# Recognizing a Basic, Aromatic Groove: A Two-Helix Minibinder Against a Tox-REase-5 Domain

The target is a Tox-REase-5 domain-containing protein from Thiomonas sp. FB-6. The binder is a 63-residue minibinder.

Target sequence: MAAFAIPLIESAVAALGGWLLRAAAVIAGAGVAQMAGKEKDDTRARTSVQEMTRDDRPCKDCPPRAGWRAPTKHSMTRAARFYQWRVTGWPYDEVKWKWSEEWQWRGKDFDGFVSDPCLIQEAKGDYDKFLVMEWAKRSFQGFDPMRREIEKRGAIAKAHPPTRVKYYFQGRMTLEAMRDTLLKSGVEFVHYP

Starting binder sequence: RPFTEEDAIREFLRAYPGIKRRYRARQAAADDDADDIAVREEEDLIGVFLEKFDAVEEARRRQ

The site poses a mixed chemical problem. Its floor is greasy and aromatic, with F130, W135, F140 and F143 close to Y127 and M133. Around it stand basic residues, K108, K124, K129, R148, K152 and R153, interrupted by the acids D144 and E149. A binder must bury nonpolar surface while answering a largely positive rim. The starting design carries many acids on its second helix, but no interface could be modelled for it with confidence.

Structures and outcomes alike were computed, the latter by scoring modelled interfaces, and nothing here was measured. Each step was compared with the parent, the best design up to that point.

## Step 1: I46W/F53Y

Both mutations fell on helix 2 of the binder. With no reliable starting pose, the old contacts of I46 and F53 could not be assigned.

The short version for I46W/F53Y: likely better binding, by a large margin. The pair became the parent.

W46 was modelled against F130, W135 and S139 of the target, while Y53 made no lasting contact. A broad aromatic side chain plausibly suits this greasy floor, but the two mutations were not separated.

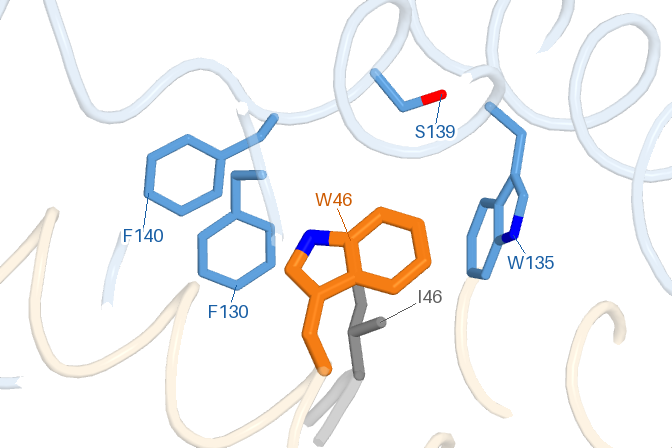
Close-up of I46W, with the old side chain in gray, the new one in orange and target residues F130, W135, S139 and F140 in blue. Here and below, any dashes link polar atoms that lie close in one sampled model; some don't hold up in repeat predictions, and the text doesn't count them.

## Step 2: W46L

The binder's W46, on helix 2, lay against target residues F130, W135 and S139. This mutation replaced it with a smaller, nonpolar leucine.

Here's the takeaway for W46L: binding deteriorates, and the predicted loss is large. The parent kept W46.

L46 still met F130 and W135 and added F140, but lost S139, and the pose shifted. The smaller side chain probably filled the space differently, though these contacts do not explain so large a drop.

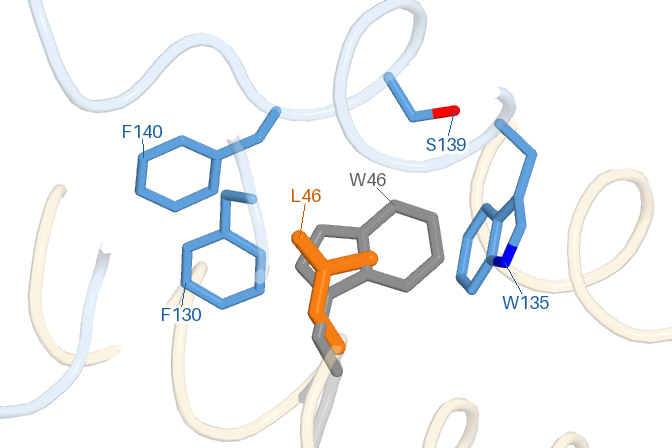
Close-up of W46L, with target residues F130, W135, S139 and F140.

## Step 3: Y23R/V39A/D44Y

On helix 1, Y23 lay against P145 and hydrogen-bonded to R148. On helix 2, V39 touched Y127, G142, P145 and M146, while D44 met S75 and M76 and hydrogen-bonded to the backbone of T77.

After Y23R/V39A/D44Y, the binder is predicted to show a loss in affinity relative to the running best. The parent was unchanged.

R23 turned to S139 and Q141, A39 kept only faint contact, and Y44 held S75 and M76 without the bond to T77. E43 also lost its salt bridge with K129. Trimming V39 probably cost some nonpolar contact, but the three effects cannot be separated.

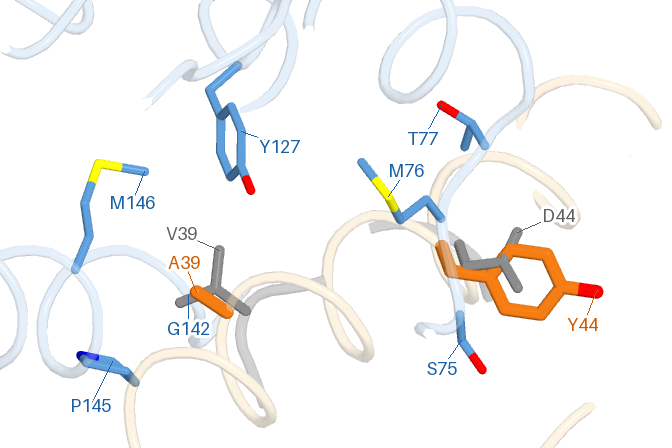
Close-up of V39A and D44Y, with target residues S75, M76, T77, Y127, G142, P145 and M146.

## Step 4: D33E

D33, at the start of the binder's helix 2, touched K108 and D109, hydrogen-bonded to the backbone of D109 and formed a salt bridge with R153. The mutation kept the negative charge but lengthened the side chain.

If D33E is made, the binder is predicted to bind the target much worse. D33 stayed.

No dependable interface was modelled for the variant, so E33 has no contacts to compare. Since the charge was preserved, the extra length is the likelier problem.

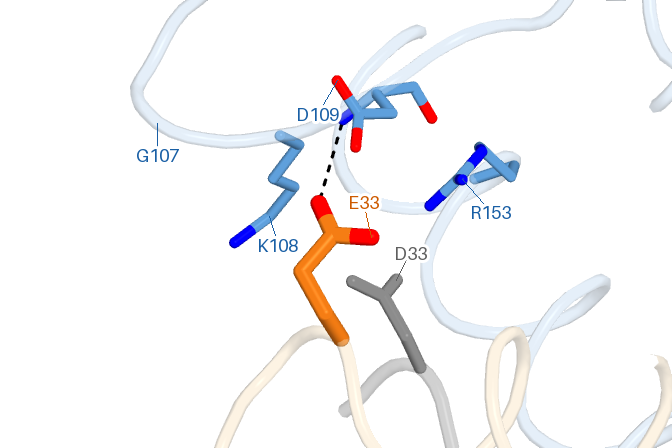
Close-up of D33E, with target residues G107, K108, D109 and R153.

## Step 5: Y53L

Y53, on helix 2, had no lasting contact with the target. Leucine removed its ring and hydroxyl group.

Against the running best, the Y53L variant is predicted to win on affinity. L53 was carried forward.

L53 made no steady contact either. The pose shifted: Y16 gained a hydrogen bond to the backbone of S139 and D35 met R148, while Y23 lost P145 and R148. The gain may come from this rearrangement, as no direct contact at position 53 accounts for it.

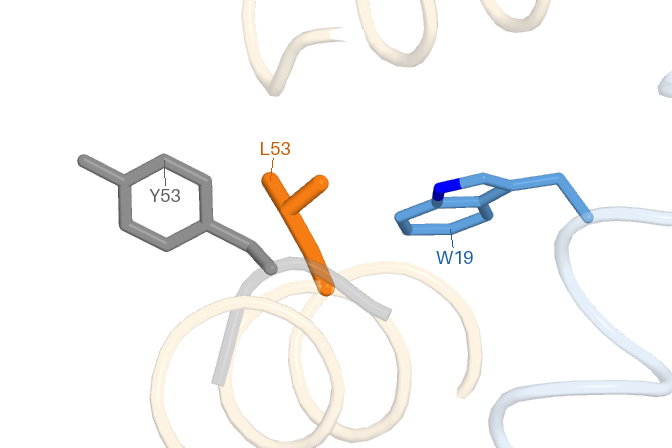
Close-up of Y53L, with target residue W19.

## Step 6: D44Y

D44, on helix 2, lay beside S75 and M76 in a target loop. This step tested tyrosine there on its own.

If D44Y is applied to the binder, binding is predicted to go up. Y44 joined the parent.

Y44 kept S75 and M76. Elsewhere, Y23 regained P145 and R148 and D32 regained K108, while I9 lost W135 and Y16 lost Q141. A larger aromatic surface probably covers this loop better than a small, charged side chain.

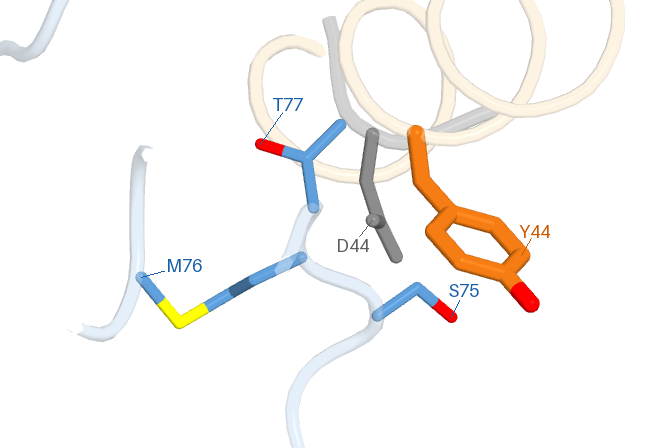
Close-up of D44Y, with target residues S75, M76 and T77.

## Step 7: V39A/W46I/D54E

All three mutations lay on helix 2. V39 touched Y127, G142, P145 and M146; W46 met F130, W135 and A136; D54 had no steady partner.

The short version for V39A/W46I/D54E: likely better binding. All three were carried forward, returning position 46 to isoleucine.

In a different pose, A39 rested on P145, I46 reached Y127, F130, F140 and F143, and E54 came only loosely near K129. The compact I46 probably fits among these aromatic rings, but the gain belongs to the set.

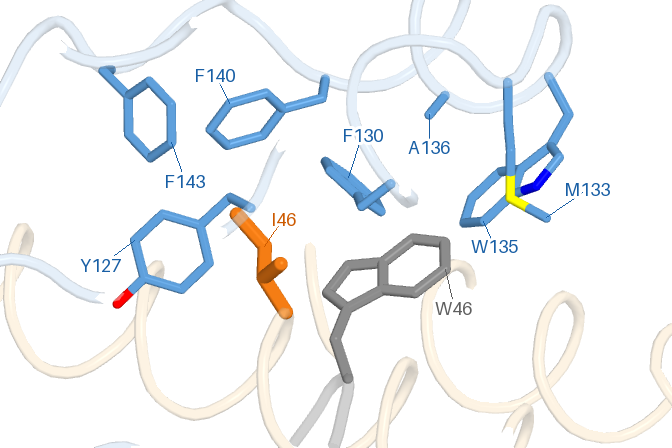
Close-up of W46I, with target residues Y127, F130, M133, W135, A136, F140 and F143.

## Step 8: D35W

D35, on helix 2, lay against R148 and formed a salt bridge with K152. Tryptophan exchanged its charge for aromatic bulk.

Here's the takeaway for D35W: binding deteriorates, with a large predicted loss. D35 stayed.

W35 did touch P145, R148 and K152, but the salt bridge was gone. The pose shifted, and F12 lost F130 while L13 lost W135. Losing a negative charge beside two basic residues is a probable cause.

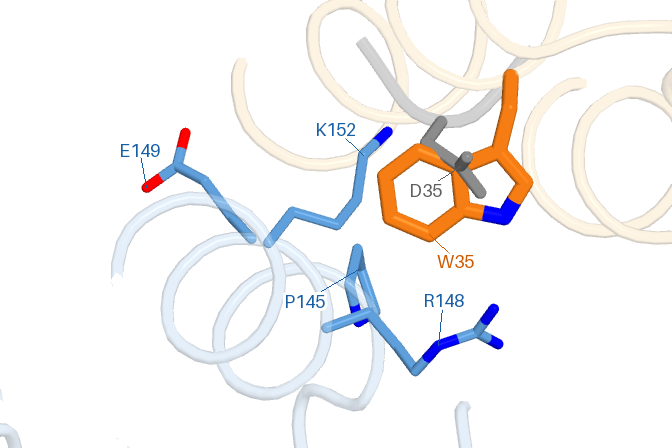
Close-up of D35W, with target residues P145, R148, E149 and K152.

## Step 9: D33Q/R40Q/E57L

On helix 2, D33 paired with K108 and E57 with K129 through salt bridges, while R40 lay against H74. The mutations removed all three charges.

After D33Q/R40Q/E57L, the binder is predicted to show a large loss in affinity relative to the running best. The parent was unchanged.

The model no longer gave a trustworthy interface. Losing two acids that face lysines is a likely contributor, but the shares cannot be divided.

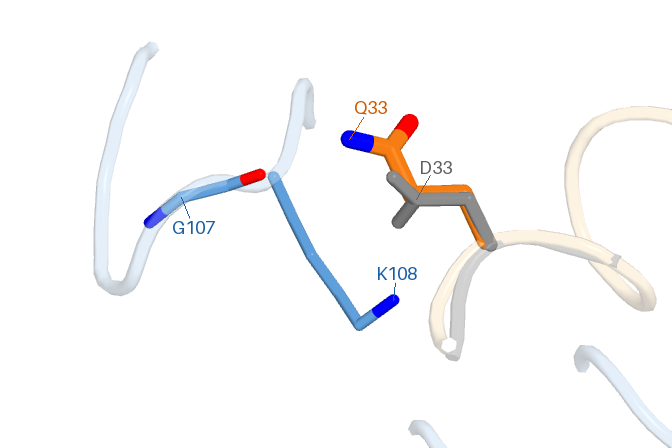
Close-up of D33Q, with target residues G107 and K108.

## Step 10: Y16S/F49V/L50W

Y16, on helix 1, touched F140 and hydrogen-bonded to the backbone of Q141. On helix 2, F49 met F130, M133 and W135, and L50 met Y127, K129 and F130.

If Y16S/F49V/L50W is made, the binder is predicted to bind the target much worse. None of the three was kept.

No reliable contacts remained to describe. The set shrank two side chains and enlarged a third within the greasy core, which probably spoiled its fit; which change mattered most is unknown.

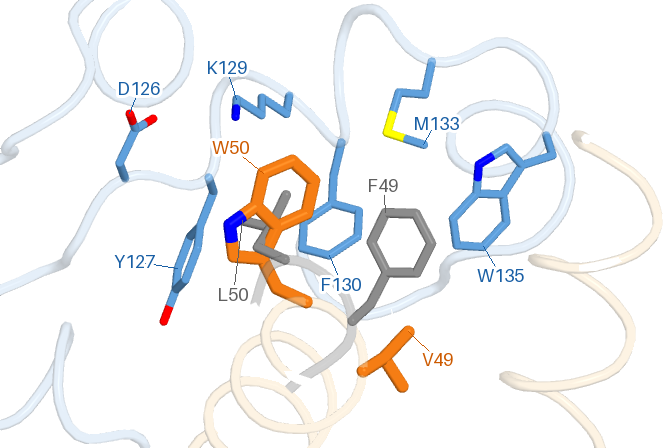
Close-up of F49V and L50W, with target residues D126, Y127, K129, F130, M133 and W135.

## Step 11: D36T/E43Q

D36, on helix 2, formed salt bridges with K108 and R153, though E149 was near. E43 formed a salt bridge with K124, hydrogen-bonded to Y127 and touched M146, also close to E149. Both mutations removed a negative charge.

Against the running best, the D36T/E43Q variant is predicted to lose heavily on affinity. Both acids stayed.

The interface could not be modelled confidently. Lost charge pairing is the likely reason, but this pair does not show which acid mattered more.

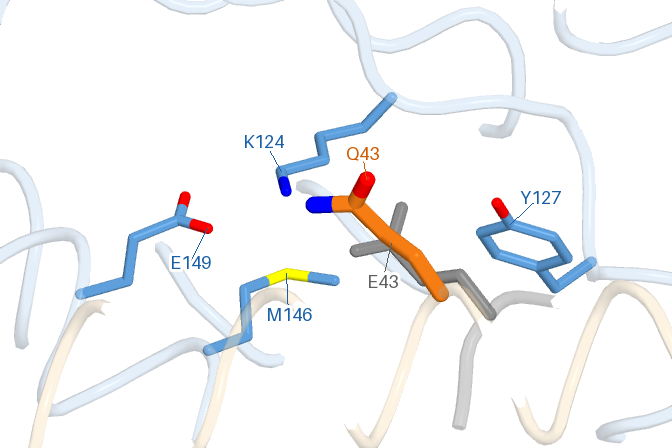
Close-up of E43Q, with target residues K124, Y127, M146 and E149.

## Step 12: E43L

This step changed E43 alone, replacing the partner of K124 and Y127 with a nonpolar side chain of similar size.

If E43L is applied to the binder, binding is predicted to go down sharply. E43 stayed.

Again, no credible pose emerged. Leucine can neither pair with K124 nor hydrogen-bond to Y127, which probably explains much of the loss.

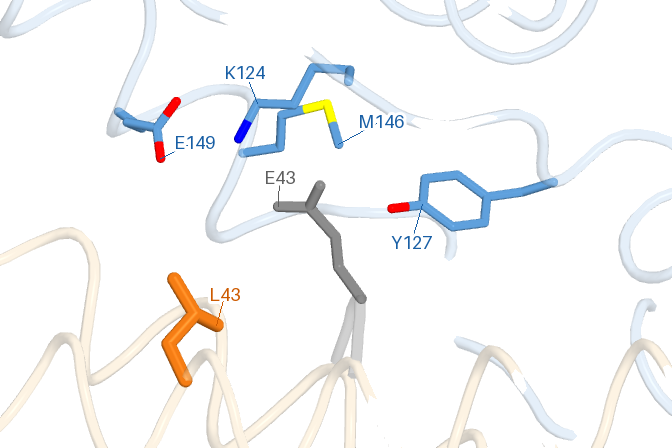
Close-up of E43L, with target residues K124, Y127, M146 and E149.

## Step 13: D36Q

This step changed D36 alone, the partner of K108 and R153. Glutamine is polar but uncharged.

The short version for D36Q: likely no change. The parent kept D36.

Q36 hydrogen-bonded to the backbone of D109. Nearby, D32 gained a salt bridge with K152 and R40 one with D109. These new polar contacts may have compensated for the lost charge.

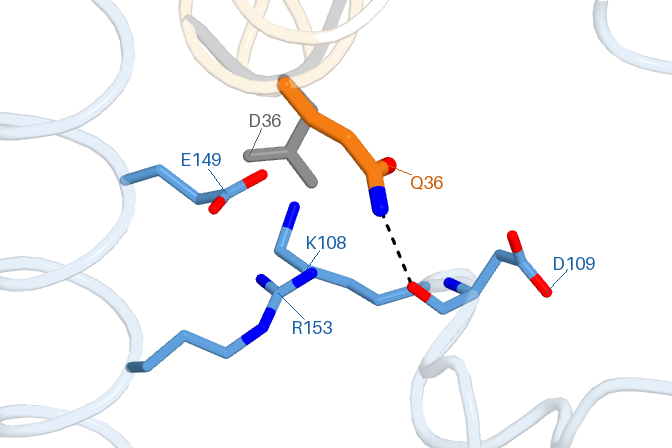
Close-up of D36Q, with target residues K108, D109, E149 and R153.

## Step 14: K20E

K20, on helix 1, made only glancing contact with the target's Q141. Glutamate reversed its charge.

Here's the takeaway for K20E: binding deteriorates, by a large predicted margin. K20 stayed.

The variant had no dependable pose. So slight an original contact does not explain the size of the loss.

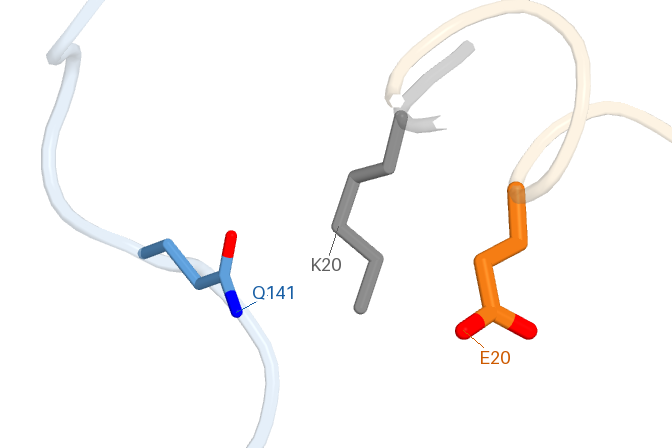
Close-up of K20E, with target residue Q141.

## Step 15: E51K

E51, on helix 2, lay against T77. Lysine reversed its charge.

After E51K, the binder is predicted to show a large loss in affinity relative to the running best. E51 stayed.

K51 found no steady contact and the pose shifted. Placing a positive charge on a helix that faces a mostly basic site may be unfavorable, but losing T77 alone seems too little to explain the result.

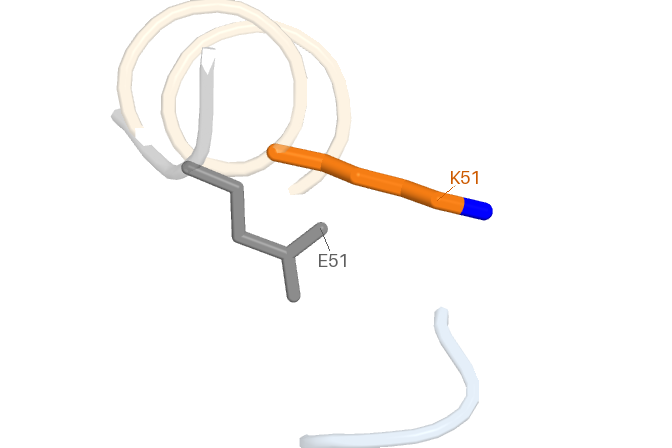
Close-up of E51K, with no target residue near enough to be drawn.

## Step 16: R40K/E43D

R40 lay against H74, and E43 engaged K124, Y127 and M146. Both mutations, on helix 2, preserved charge.

If R40K/E43D is made, the binder is predicted to bind the target about equally well. The parent was retained.

K40 still met H74. D43 kept the salt bridge with K124 and the hydrogen bond to Y127, but lost M146. Preserved charge probably explains the tolerance.

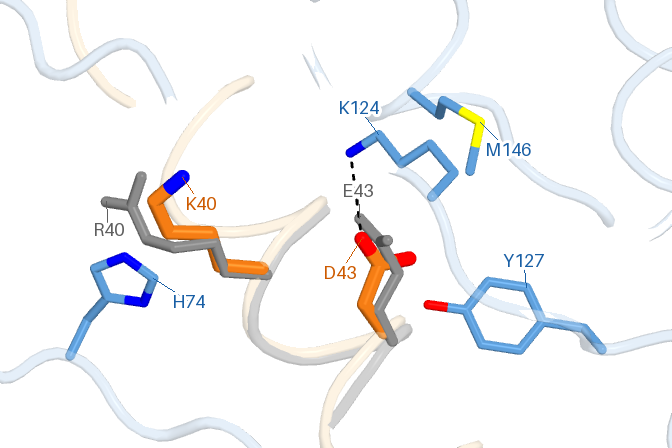
Close-up of R40K and E43D, with target residues H74, K124, Y127 and M146.

## The best design

The overall best was the parent established by V39A/W46I/D54E. It differs from the starting design by V39A, D44Y, F53L and D54E, and its predicted improvement is large.

Final binder sequence: RPFTEEDAIREFLRAYPGIKRRYRARQAAADDDADDIAAREEEYLIGVFLEKLEAVEEARRRQ

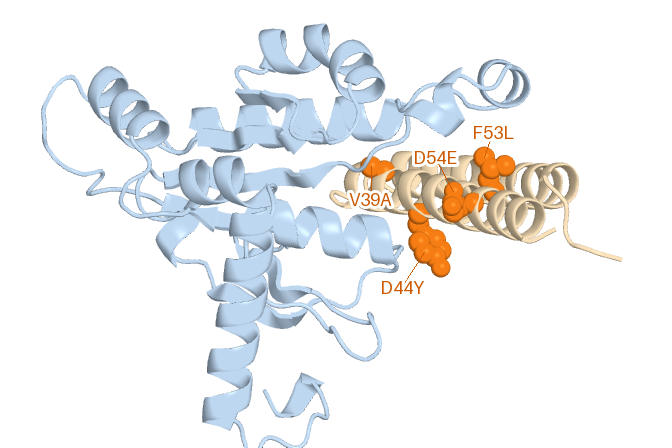
The whole final complex, with the target in pale blue, the binder in pale orange and the side chains that differ from the start as orange spheres.

## What this target wants from a binder

The predictions favor a nonpolar core ringed by acids. In the final model, the binder's I9, F12, L13, F49 and L50 cover the target's F130 and W135 region, I46 sits among Y127, F130, F140 and F143, and L53 reaches K129 and M133. These positions call for well-fitted nonpolar side chains. Size alone is a poor guide: at position 46, tryptophan and isoleucine each appeared in improved combinations, while leucine failed in the one background where it was tried.

The rim calls for carefully placed negative charge. D33 should stay a short acid: glutamate failed alone, and glutamine failed within a set. D35 is best kept to face R148 and K152. Position 43 needs an acid for K124, and aspartate appears to serve as well as glutamate. Position 36 is more forgiving, since glutamine held even; threonine was tried only alongside E43Q. E57 pairs with K129, but its value was never isolated.

At the S75–T77 loop, tyrosine at position 44 is favored over aspartate. Alanine at position 39 suits P145 in the final pose, though it also appeared in a losing set. Y16 joins the core to the backbone of Q141, and a positive residue at position 40 can rest on H74.

The predictions advise against swapping the rim's key acids for greasy side chains, and against reversing charge at K20 or E51, even where direct contacts look minor.